Review of a minibinder against regulatory protein GemA

Target, GemA from Zhongshania (possibly a single domain): MANKPTRDRRGTELAKIHMGANRLGLDTKDKDPDSPYRSMLWAVGRVRSARDLDASGRAAVLDHMKRLGFESTRYRPKPSKATAAQIGKVRAQLYDAGRDEAYGDALAKRICKVEKLVWCKPDQLNRIVAALWYFQERKKGKES

Starting binder, 63 residues: SPSLLERLEEIYRRGGPNAAEEAVRVLRRLAPSEKQVARVRVILEYPPSSERAARRFLRRALQ

The predicted pose of the binder on its target:
């Protein structure tokens, strides 16, 4: 059977949509119609799944995602960014220490002069993680 | 003063053609990540059908 031509544009475009969504932090696995990814698919292409987009719909989604990526990077200094993963790590560390979000906010204010933990930049979050680690290690050492 | 989440929820409730841009402008003053900006913009350009859903996704967007 002869190979399909390099005109498998649909498959290439779907892969680009998936990669673009992941890069933008849009959860493609959340099936909730109100999720940001699904809301975008409905508004742009009147579909519930990217697989149901026609060629013009795929082009429209890709174009929209390019604009989202361009606009989101204009504000950011190179190369730092705050991410859900970094905030999640700090929250896990706080919960392991028996502390709540308010304690994290106090650390952000004291160490970084930022009112809320969730407003911290990546380098600020790293400093908070390092401080929590240092206090925990010194506490272990004293108990021995 | 209202939290960032409360400010974004207020923008959602008010709605209108500039809601996404207004939300991003508020968010940009706080050094957001690329992903946070994209998530918030999509939520306000294609708003959820209920306030409960909007709060949930806006909260996730700020993580």
């Amino acid at each position: 059977m002869a190979n399909k031509p390099t005109r498998d544009r649909r498959g290439t475009e779907l892969a680009k949509i998936h990669m673009g969504a992941n890069r933008l932090g849009l959860d493609t696995k959340d099936k909730d119609p109100d999720s940001p990814y699904r809301s975008m698919l409905w508004a742009v292409g009147r579909v519930r799944s990217a697989r149901d987009l026609d060629a013009s719909g795929r082009a429209a989604v890709l174009d929209h995602m390019k604009r989202l990526g361009f606009e989101s990077t204009r504000y950011r200094p190179k190369p730092s960014k705050a991410t859900a993963a970094q905030i999640g790590k700090v929250r896990a560390q706080l919960y392991d220490a028996g502390r709540d979000e308010a304690y994290g906010d106090a650390l952000a204010k004291r160490i970084c002069k930022v009112e809320k933990l969730v407003w911290c930049k990546p380098d600020q979050l790293n400093r908070i993680v390092a401080a929590l680690w240092y206090f925990q290690e010194r506490k272990k050492g004293k108990e021995s | 003063s209202p939290s960032l989440l409360e400010r974004l929820e207020e923008i959602y409730r008010r709605g209108g053609p500039n809601a996404a841009e207004e939300a991003v402008r508020v968010l940009r003053r706080l050094a957001p990540s690329e992903k946070q900006v994209a998530r918030v913009r999509v939520i306000l350009e294609y708003p959820p059908s209920s306030e409960r859903a909007a709060r949930r996704f806006l909260r996730r967007a700020l993580q």

The site combined an acidic target loop (Asp30, Asp32, Asp34), a largely nonpolar surface (Leu24, Pro36, Met40, Ala43, Leu68) and an edge running from Glu71 to Arg76. The starting binder laid helix 3 and the following loop across the nonpolar surface, while helix 4 faced the aspartates.

All structures and outcomes here came from computer prediction, and none from experiment. Each mutant was built on and compared with the template, meaning the best design so far. Swaps always refer to the binder.

1. Ala53Lys replaced a helix 4 alanine that rested against target Asp34. The modelled interface improved, and the mutant became the template. In a shifted pose, the lysine formed salt bridges with target Asp32 and Asp34, so charge complementarity was the likely benefit.

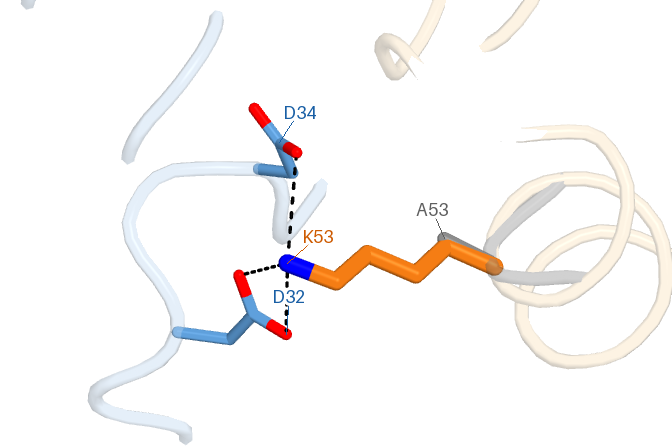
Ala53Lys beside target Asp32 and Asp34, with the old side chain gray, the new one orange and target residues blue. Here and below, any dashes link polar atoms that lie close in one sampled model; the text counts only contacts that most of the models share.

2. Val37Thr changed a helix 3 residue lying against target Ser72. Computed binding went up, and the swap was kept. The binder moved, but threonine still met Ser72. A hydroxyl may have suited this polar neighbor, although no new hydrogen bond appeared.

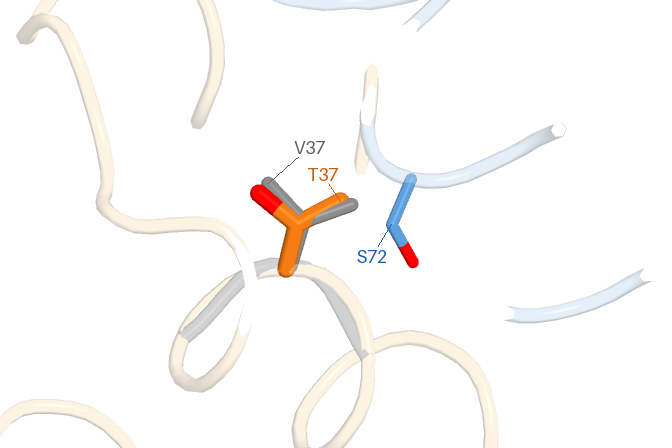
Val37Thr next to target Ser72.

3. Lys53Asn and Phe57Tyr altered the salt-bridging lysine and a helix 4 ring that touched target Asp32, Asp34, Ser35 and Pro36. The pair ranked better and was carried forward. Asparagine hydrogen-bonded to Asp34, while tyrosine bonded to Asp30 and still covered Asp34 through Pro36. These bonds plausibly outweighed the lost salt bridges, but neither swap was tested alone.

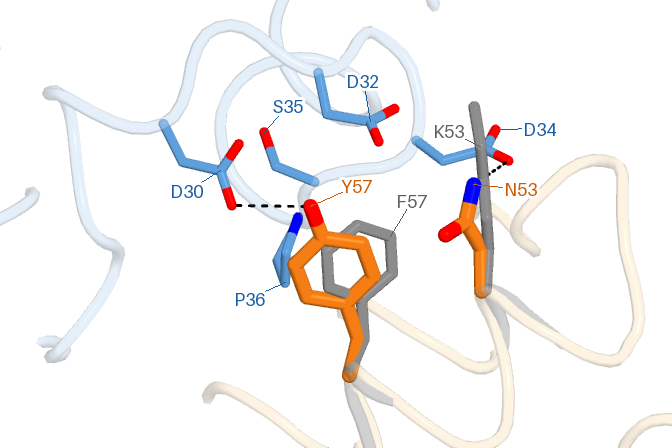
Lys53Asn and Phe57Tyr among target Asp30, Asp32, Asp34 and Pro36.

4. Arg39Ile and Ile43Val changed helix 3 residues that touched target Gly25 and Pro36, respectively. Computed binding held about level, and the template stayed. Isoleucine kept the Gly25 contact, valine only grazed Pro36, and a shifted pose paired binder Glu34 with target Arg23. That salt bridge may have offset the looser packing.

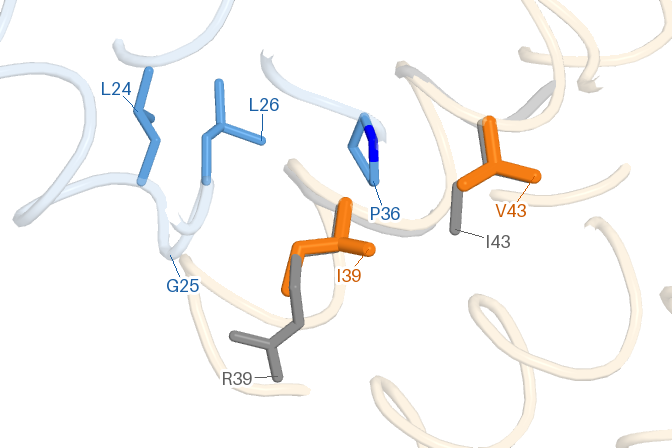
Arg39Ile and Ile43Val near target Gly25 and Pro36.

5. Leu30Ile, in helix 2, and Pro32Tyr, in the next loop, replaced residues without lasting target contacts. The modelled interface deteriorated sharply, and the mutant was dropped. Neither new residue engaged the target, but the pose changed: binder Thr37 left target Ser72, while contacts formed with target Leu26 and Val44. Losing proline's rigidity was one possible cause.

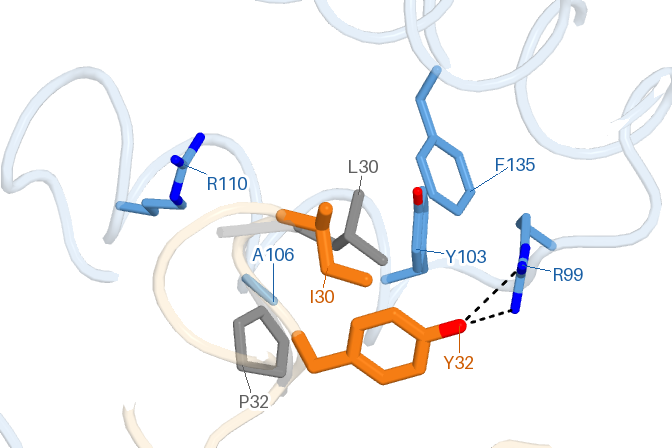
Leu30Ile and Pro32Tyr, shown with target Arg99, Tyr103, Arg110 and Phe135.

6. Arg28Glu reversed a helix 2 charge beside target Tyr75, and Arg39Ile replaced the arginine on target Gly25. The mutant ranked about the same and was not adopted. Glutamate made no stable contact, while isoleucine stayed on Gly25, suggesting that the Tyr75 contact mattered little.

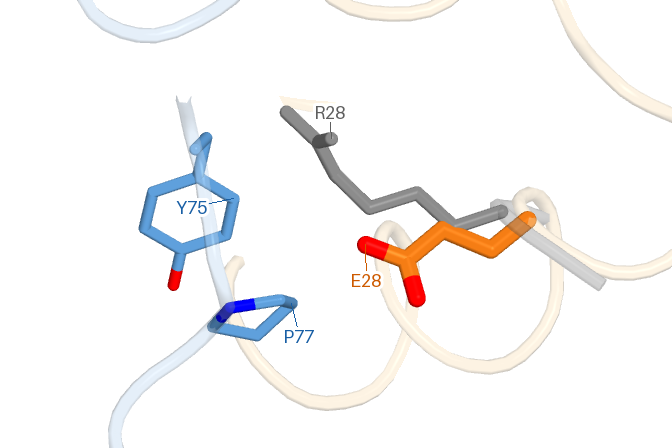
Arg28Glu with target Tyr75 and Pro77.

7. Ser33Gln lengthened a loop residue just before helix 3 that had no regular target partner. The calculation strongly disfavored it, so serine remained. Glutamine found no partner either, and binder Lys35 lost target Gly25 as the pose moved. Direct contacts explained little; serine may have capped the start of the helix.

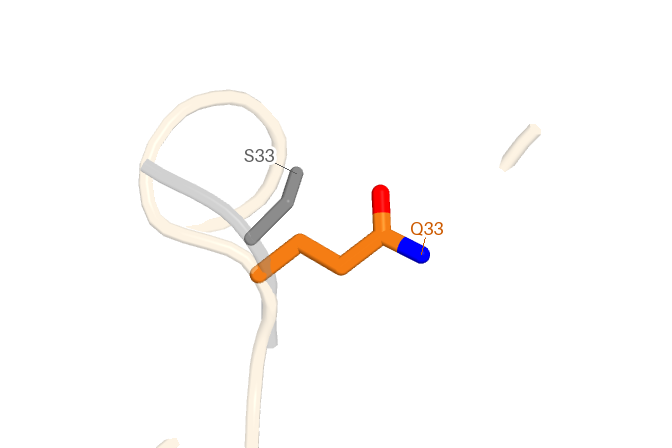
Ser33Gln, with no target residue near enough to draw.

8. Leu30Ile, Arg39Ile and Asn53Lys changed, in turn, a residue off the interface, one on target Gly25 and one hydrogen-bonded to target Asp34. Predicted binding was essentially unchanged, and the template stood. Binder Ile39 met Gly25, and lysine restored the salt bridges to target Asp32 and Asp34. Lysine and asparagine both seemed acceptable there.

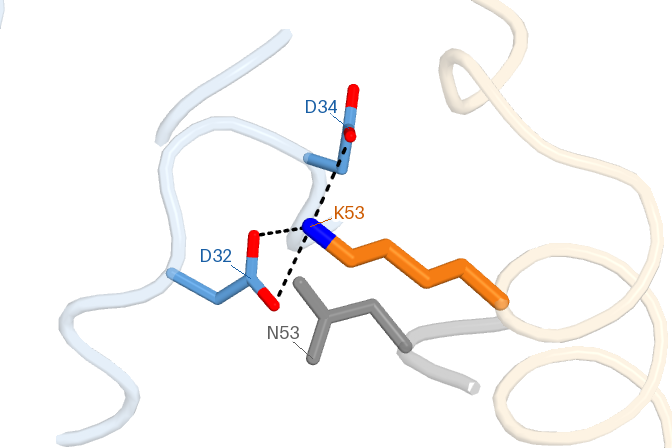
Asn53Lys facing target Asp32 and Asp34.

9. Leu30Ile, Arg39Ile and Ile43Val replaced the same noncontacting leucine and the residues on target Gly25 and Pro36. The calculation favored this mutant, and all three swaps entered the template. Binder Ile30 brushed target Arg91, Ile39 kept Gly25, and Val43 skimmed Pro36. Binder Glu34 gained a salt bridge to target Arg23 and packing against Leu24, while binder Ala38 reached target Leu68. Only Leu30Ile separated this from mutant 4, so it helped in this background, perhaps by adjusting how helix 3 sat.

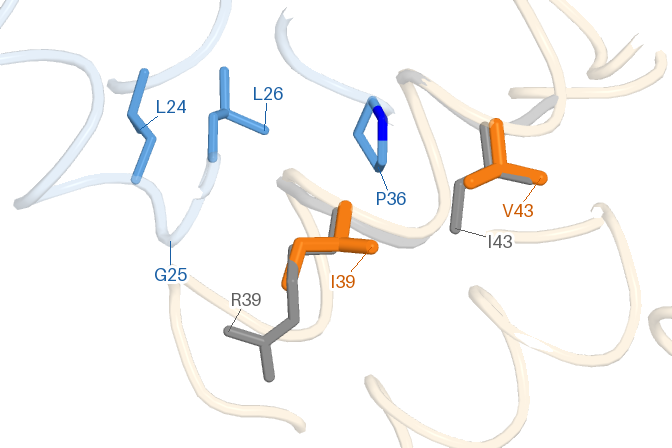
Arg39Ile and Ile43Val alongside target Leu24, Gly25, Leu26 and Pro36.

10. Ile39Phe put an aromatic ring where isoleucine had touched target Gly25. Computed binding went down steeply, and isoleucine was retained. The ring lay on target Pro36 instead, and in the altered pose binder Glu34 and Ala38 lost target Leu24 and Leu68. Accommodating it probably unseated helix 3.

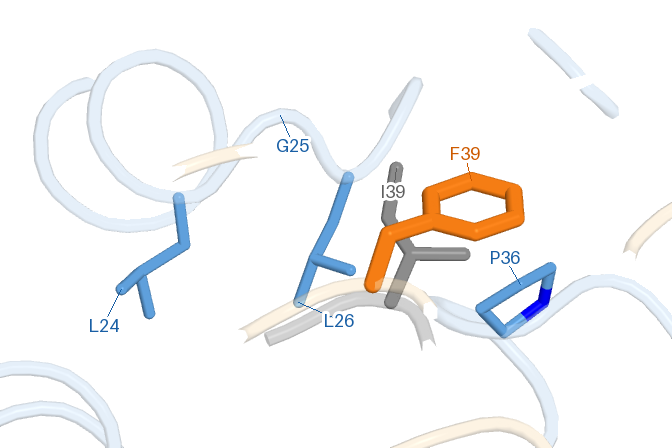
Ile39Phe near target Gly25 and Pro36.

11. Tyr46Met replaced a loop tyrosine that nestled against target Ser39, Met40, Ala43 and His64 and hydrogen-bonded to that histidine. The mutant was expected to be a much weaker binder and was set aside. Methionine reached only target Pro36 and Ser39, and the binder shifted, trading contacts at target Gly25, Ser72 and Thr73 for others at Gly69 and Glu71. The ring and its hydroxyl had apparently anchored the pose.

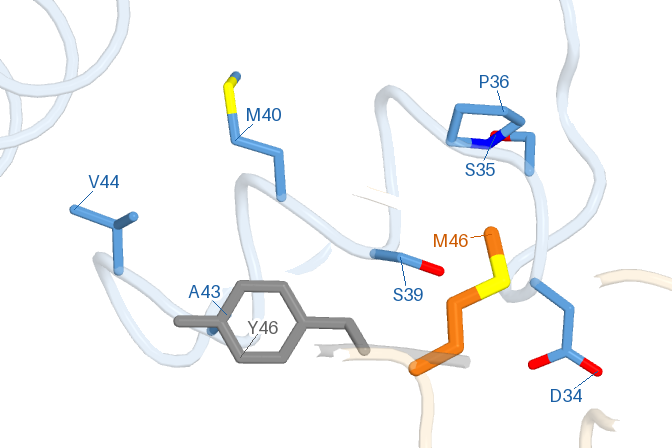
Tyr46Met with target Pro36, Ser39, Met40 and Ala43.

12. Lys35Glu reversed the charge of a helix 3 residue lying along target Arg23, Leu24 and Gly25. It ranked far worse and was discarded. Glutamate kept Leu24 and Gly25, but binder Glu34 lost its Arg23 salt bridge, and binder Thr37 left target Ser72. A target helix ended here, and its exposed carbonyls may have preferred a positive neighbor.

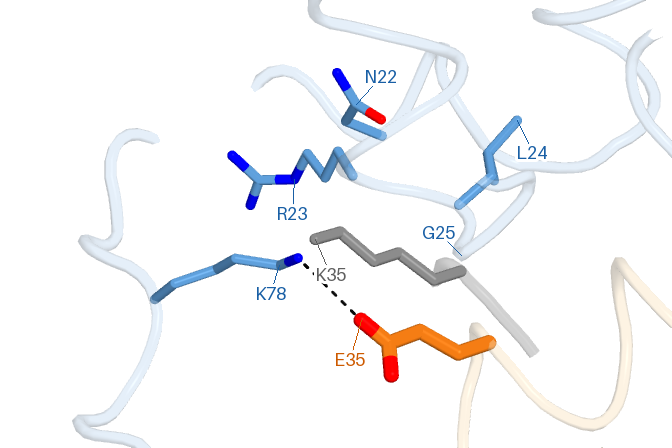
Lys35Glu beside target Arg23, Leu24 and Gly25.

13. Asn53Asp turned the amide bonded to target Asp34 into an acid. Predicted binding fell sharply, so asparagine stayed. The binder could no longer be placed reliably. Since the side chains were nearly alike in shape, repulsion from the acidic loop was the likely cause.

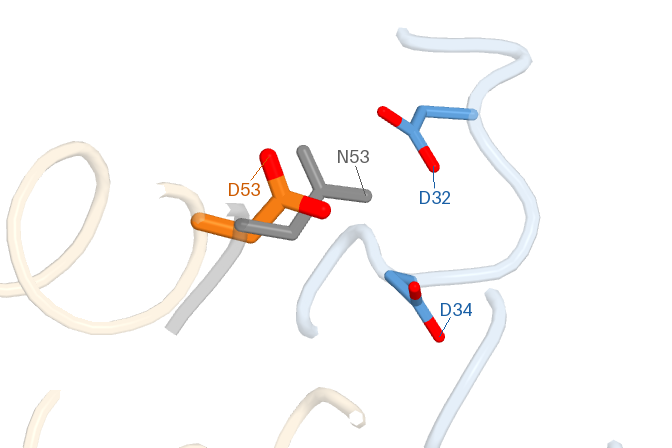
Asn53Asp with target Asp32 and Asp34.

14. Ile39His introduced a polar ring at the position touching target Gly25. The modelled interface deteriorated greatly, and the swap was dropped. Like phenylalanine, histidine moved onto target Pro36, and the same helix 3 contacts with target Leu24 and Leu68 disappeared. Because the long, flexible arginine had been tolerated, ring shape seemed a likelier problem than size or polarity.

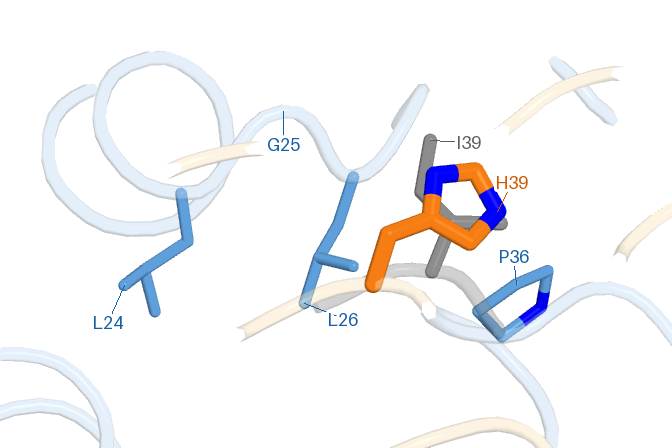
Ile39His near target Leu24, Gly25 and Pro36.

15. Ser49Glu replaced a loop serine hydrogen-bonded to target Asp34, and Tyr57Asn removed the ring spanning target Asp30, Asp34, Ser35 and Pro36. The pair was heavily disfavored by the calculation and was not kept. No dependable pose emerged. Added negative charge, lost ring packing or both could have been responsible.

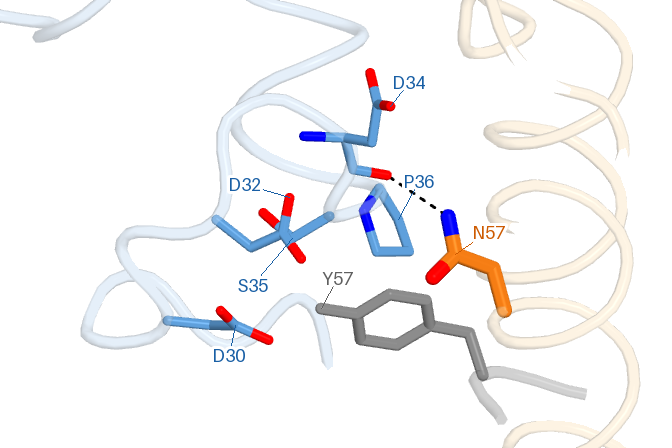
Tyr57Asn with target Asp30, Asp34, Ser35 and Pro36.

16. Ala31Glu changed a loop residue resting on target Arg91, while Tyr57Asn again replaced the tyrosine on the acidic loop. This mutant ranked far worse, leaving the template in place. Glutamate formed no lasting contact. Asparagine bonded to the backbone of target Asp34 and touched Pro36, but lost Asp30 and Ser35. Reduced coverage of the loop probably contributed, though the swaps were not separated.

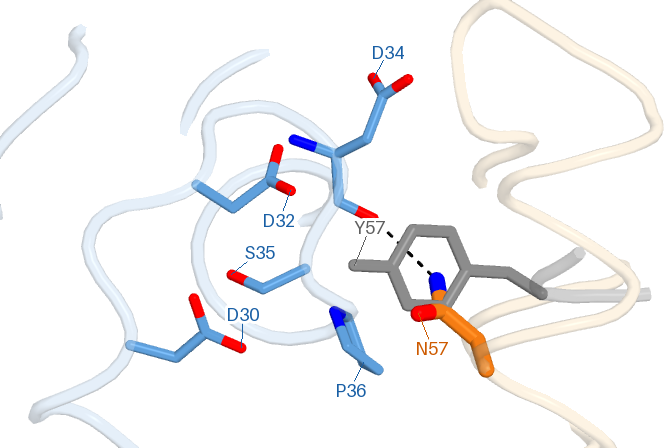
Tyr57Asn shown against target Asp30, Asp34 and Pro36.

17. Ser49Ala removed the hydroxyl from a residue that bonded to target Asp34 through both side chain and backbone. Computed binding hardly changed, and the template kept serine. The pose shifted, leaving alanine in faint contact with Asp34 and without either bond. Those bonds appeared dispensable, perhaps because binder Asn53 also engaged that aspartate.

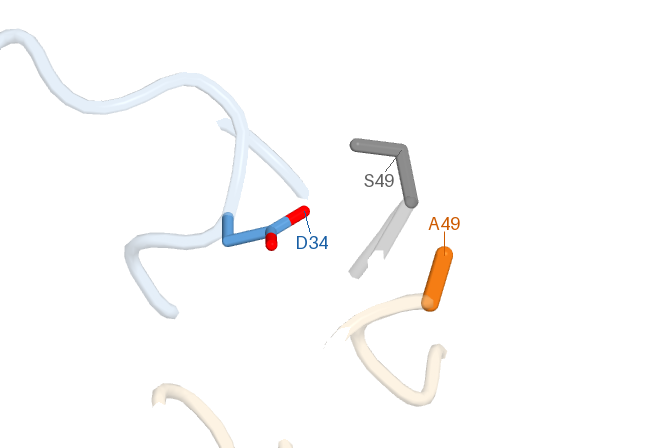
Ser49Ala next to target Asp34.

18. Tyr57Ala cut back to a methyl group the side chain that bonded to target Asp30 and covered Asp34 through Pro36. A far weaker binder was predicted, and tyrosine was retained. The bound position became uncertain. This single swap suggested that the tyrosine was a main anchor, consistent with both Tyr57Asn mutants.

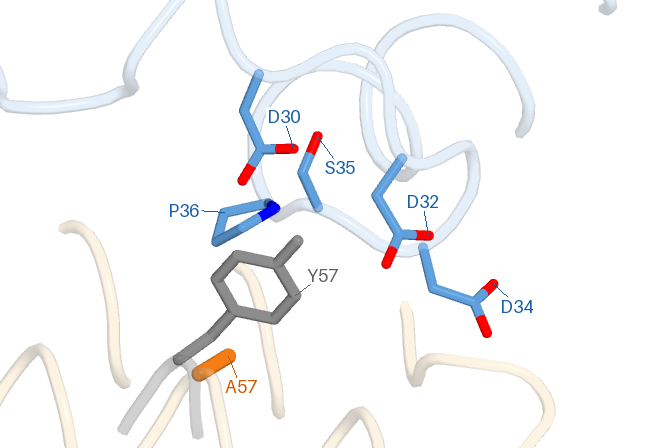
Tyr57Ala with target Asp30, Asp34, Ser35 and Pro36.

The best design was mutant 9, which ranked far better than the start and had a confidently predicted interface. It carried Leu30Ile, Val37Thr, Arg39Ile, Ile43Val, Ala53Asn and Phe57Tyr.

Final binder: SPSLLERLEEIYRRGGPNAAEEAVRVLRRIAPSEKQTAIVRVVLEYPPSSERNARRYLRRALQ

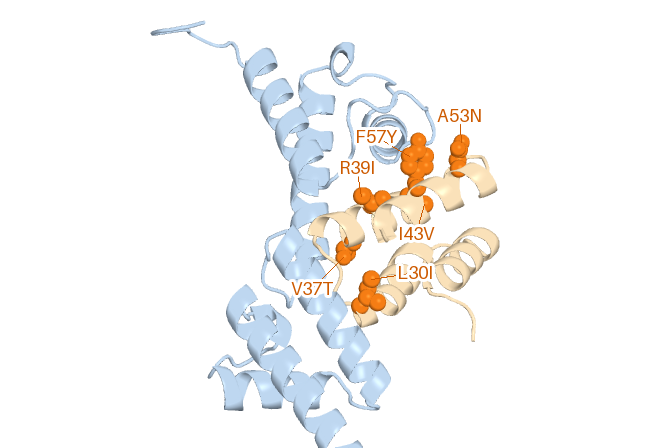
The final complex, with the target pale blue, the binder pale orange and side chains changed from the start as orange spheres.

The predictions favored a binder with two aromatic anchors: Tyr46 against target Met40, Ala43 and His64, and Tyr57 across target Asp30 and Pro36. Facing the acidic loop, they favored hydrogen-bond donors or positive charges, with asparagine or lysine at binder position 53. Binder Arg56 and Arg60 also formed salt bridges there but were never varied. On helix 3, the preferred arrangement had Lys35, a small polar Thr37, Glu34 paired with target Arg23, and Ala38 and Val42 against target Leu68. Binder Ile30, Ile39 and Val43 brought a gain only when combined, while Arg28 and Ser49 appeared replaceable.

The calculations argued against acids at binder positions 35 and 53, rings at 39, and nonaromatic replacements for either anchor. They also disfavored the mutants that altered binder Pro32 or Ser33, even though neither residue held a steady contact with the target.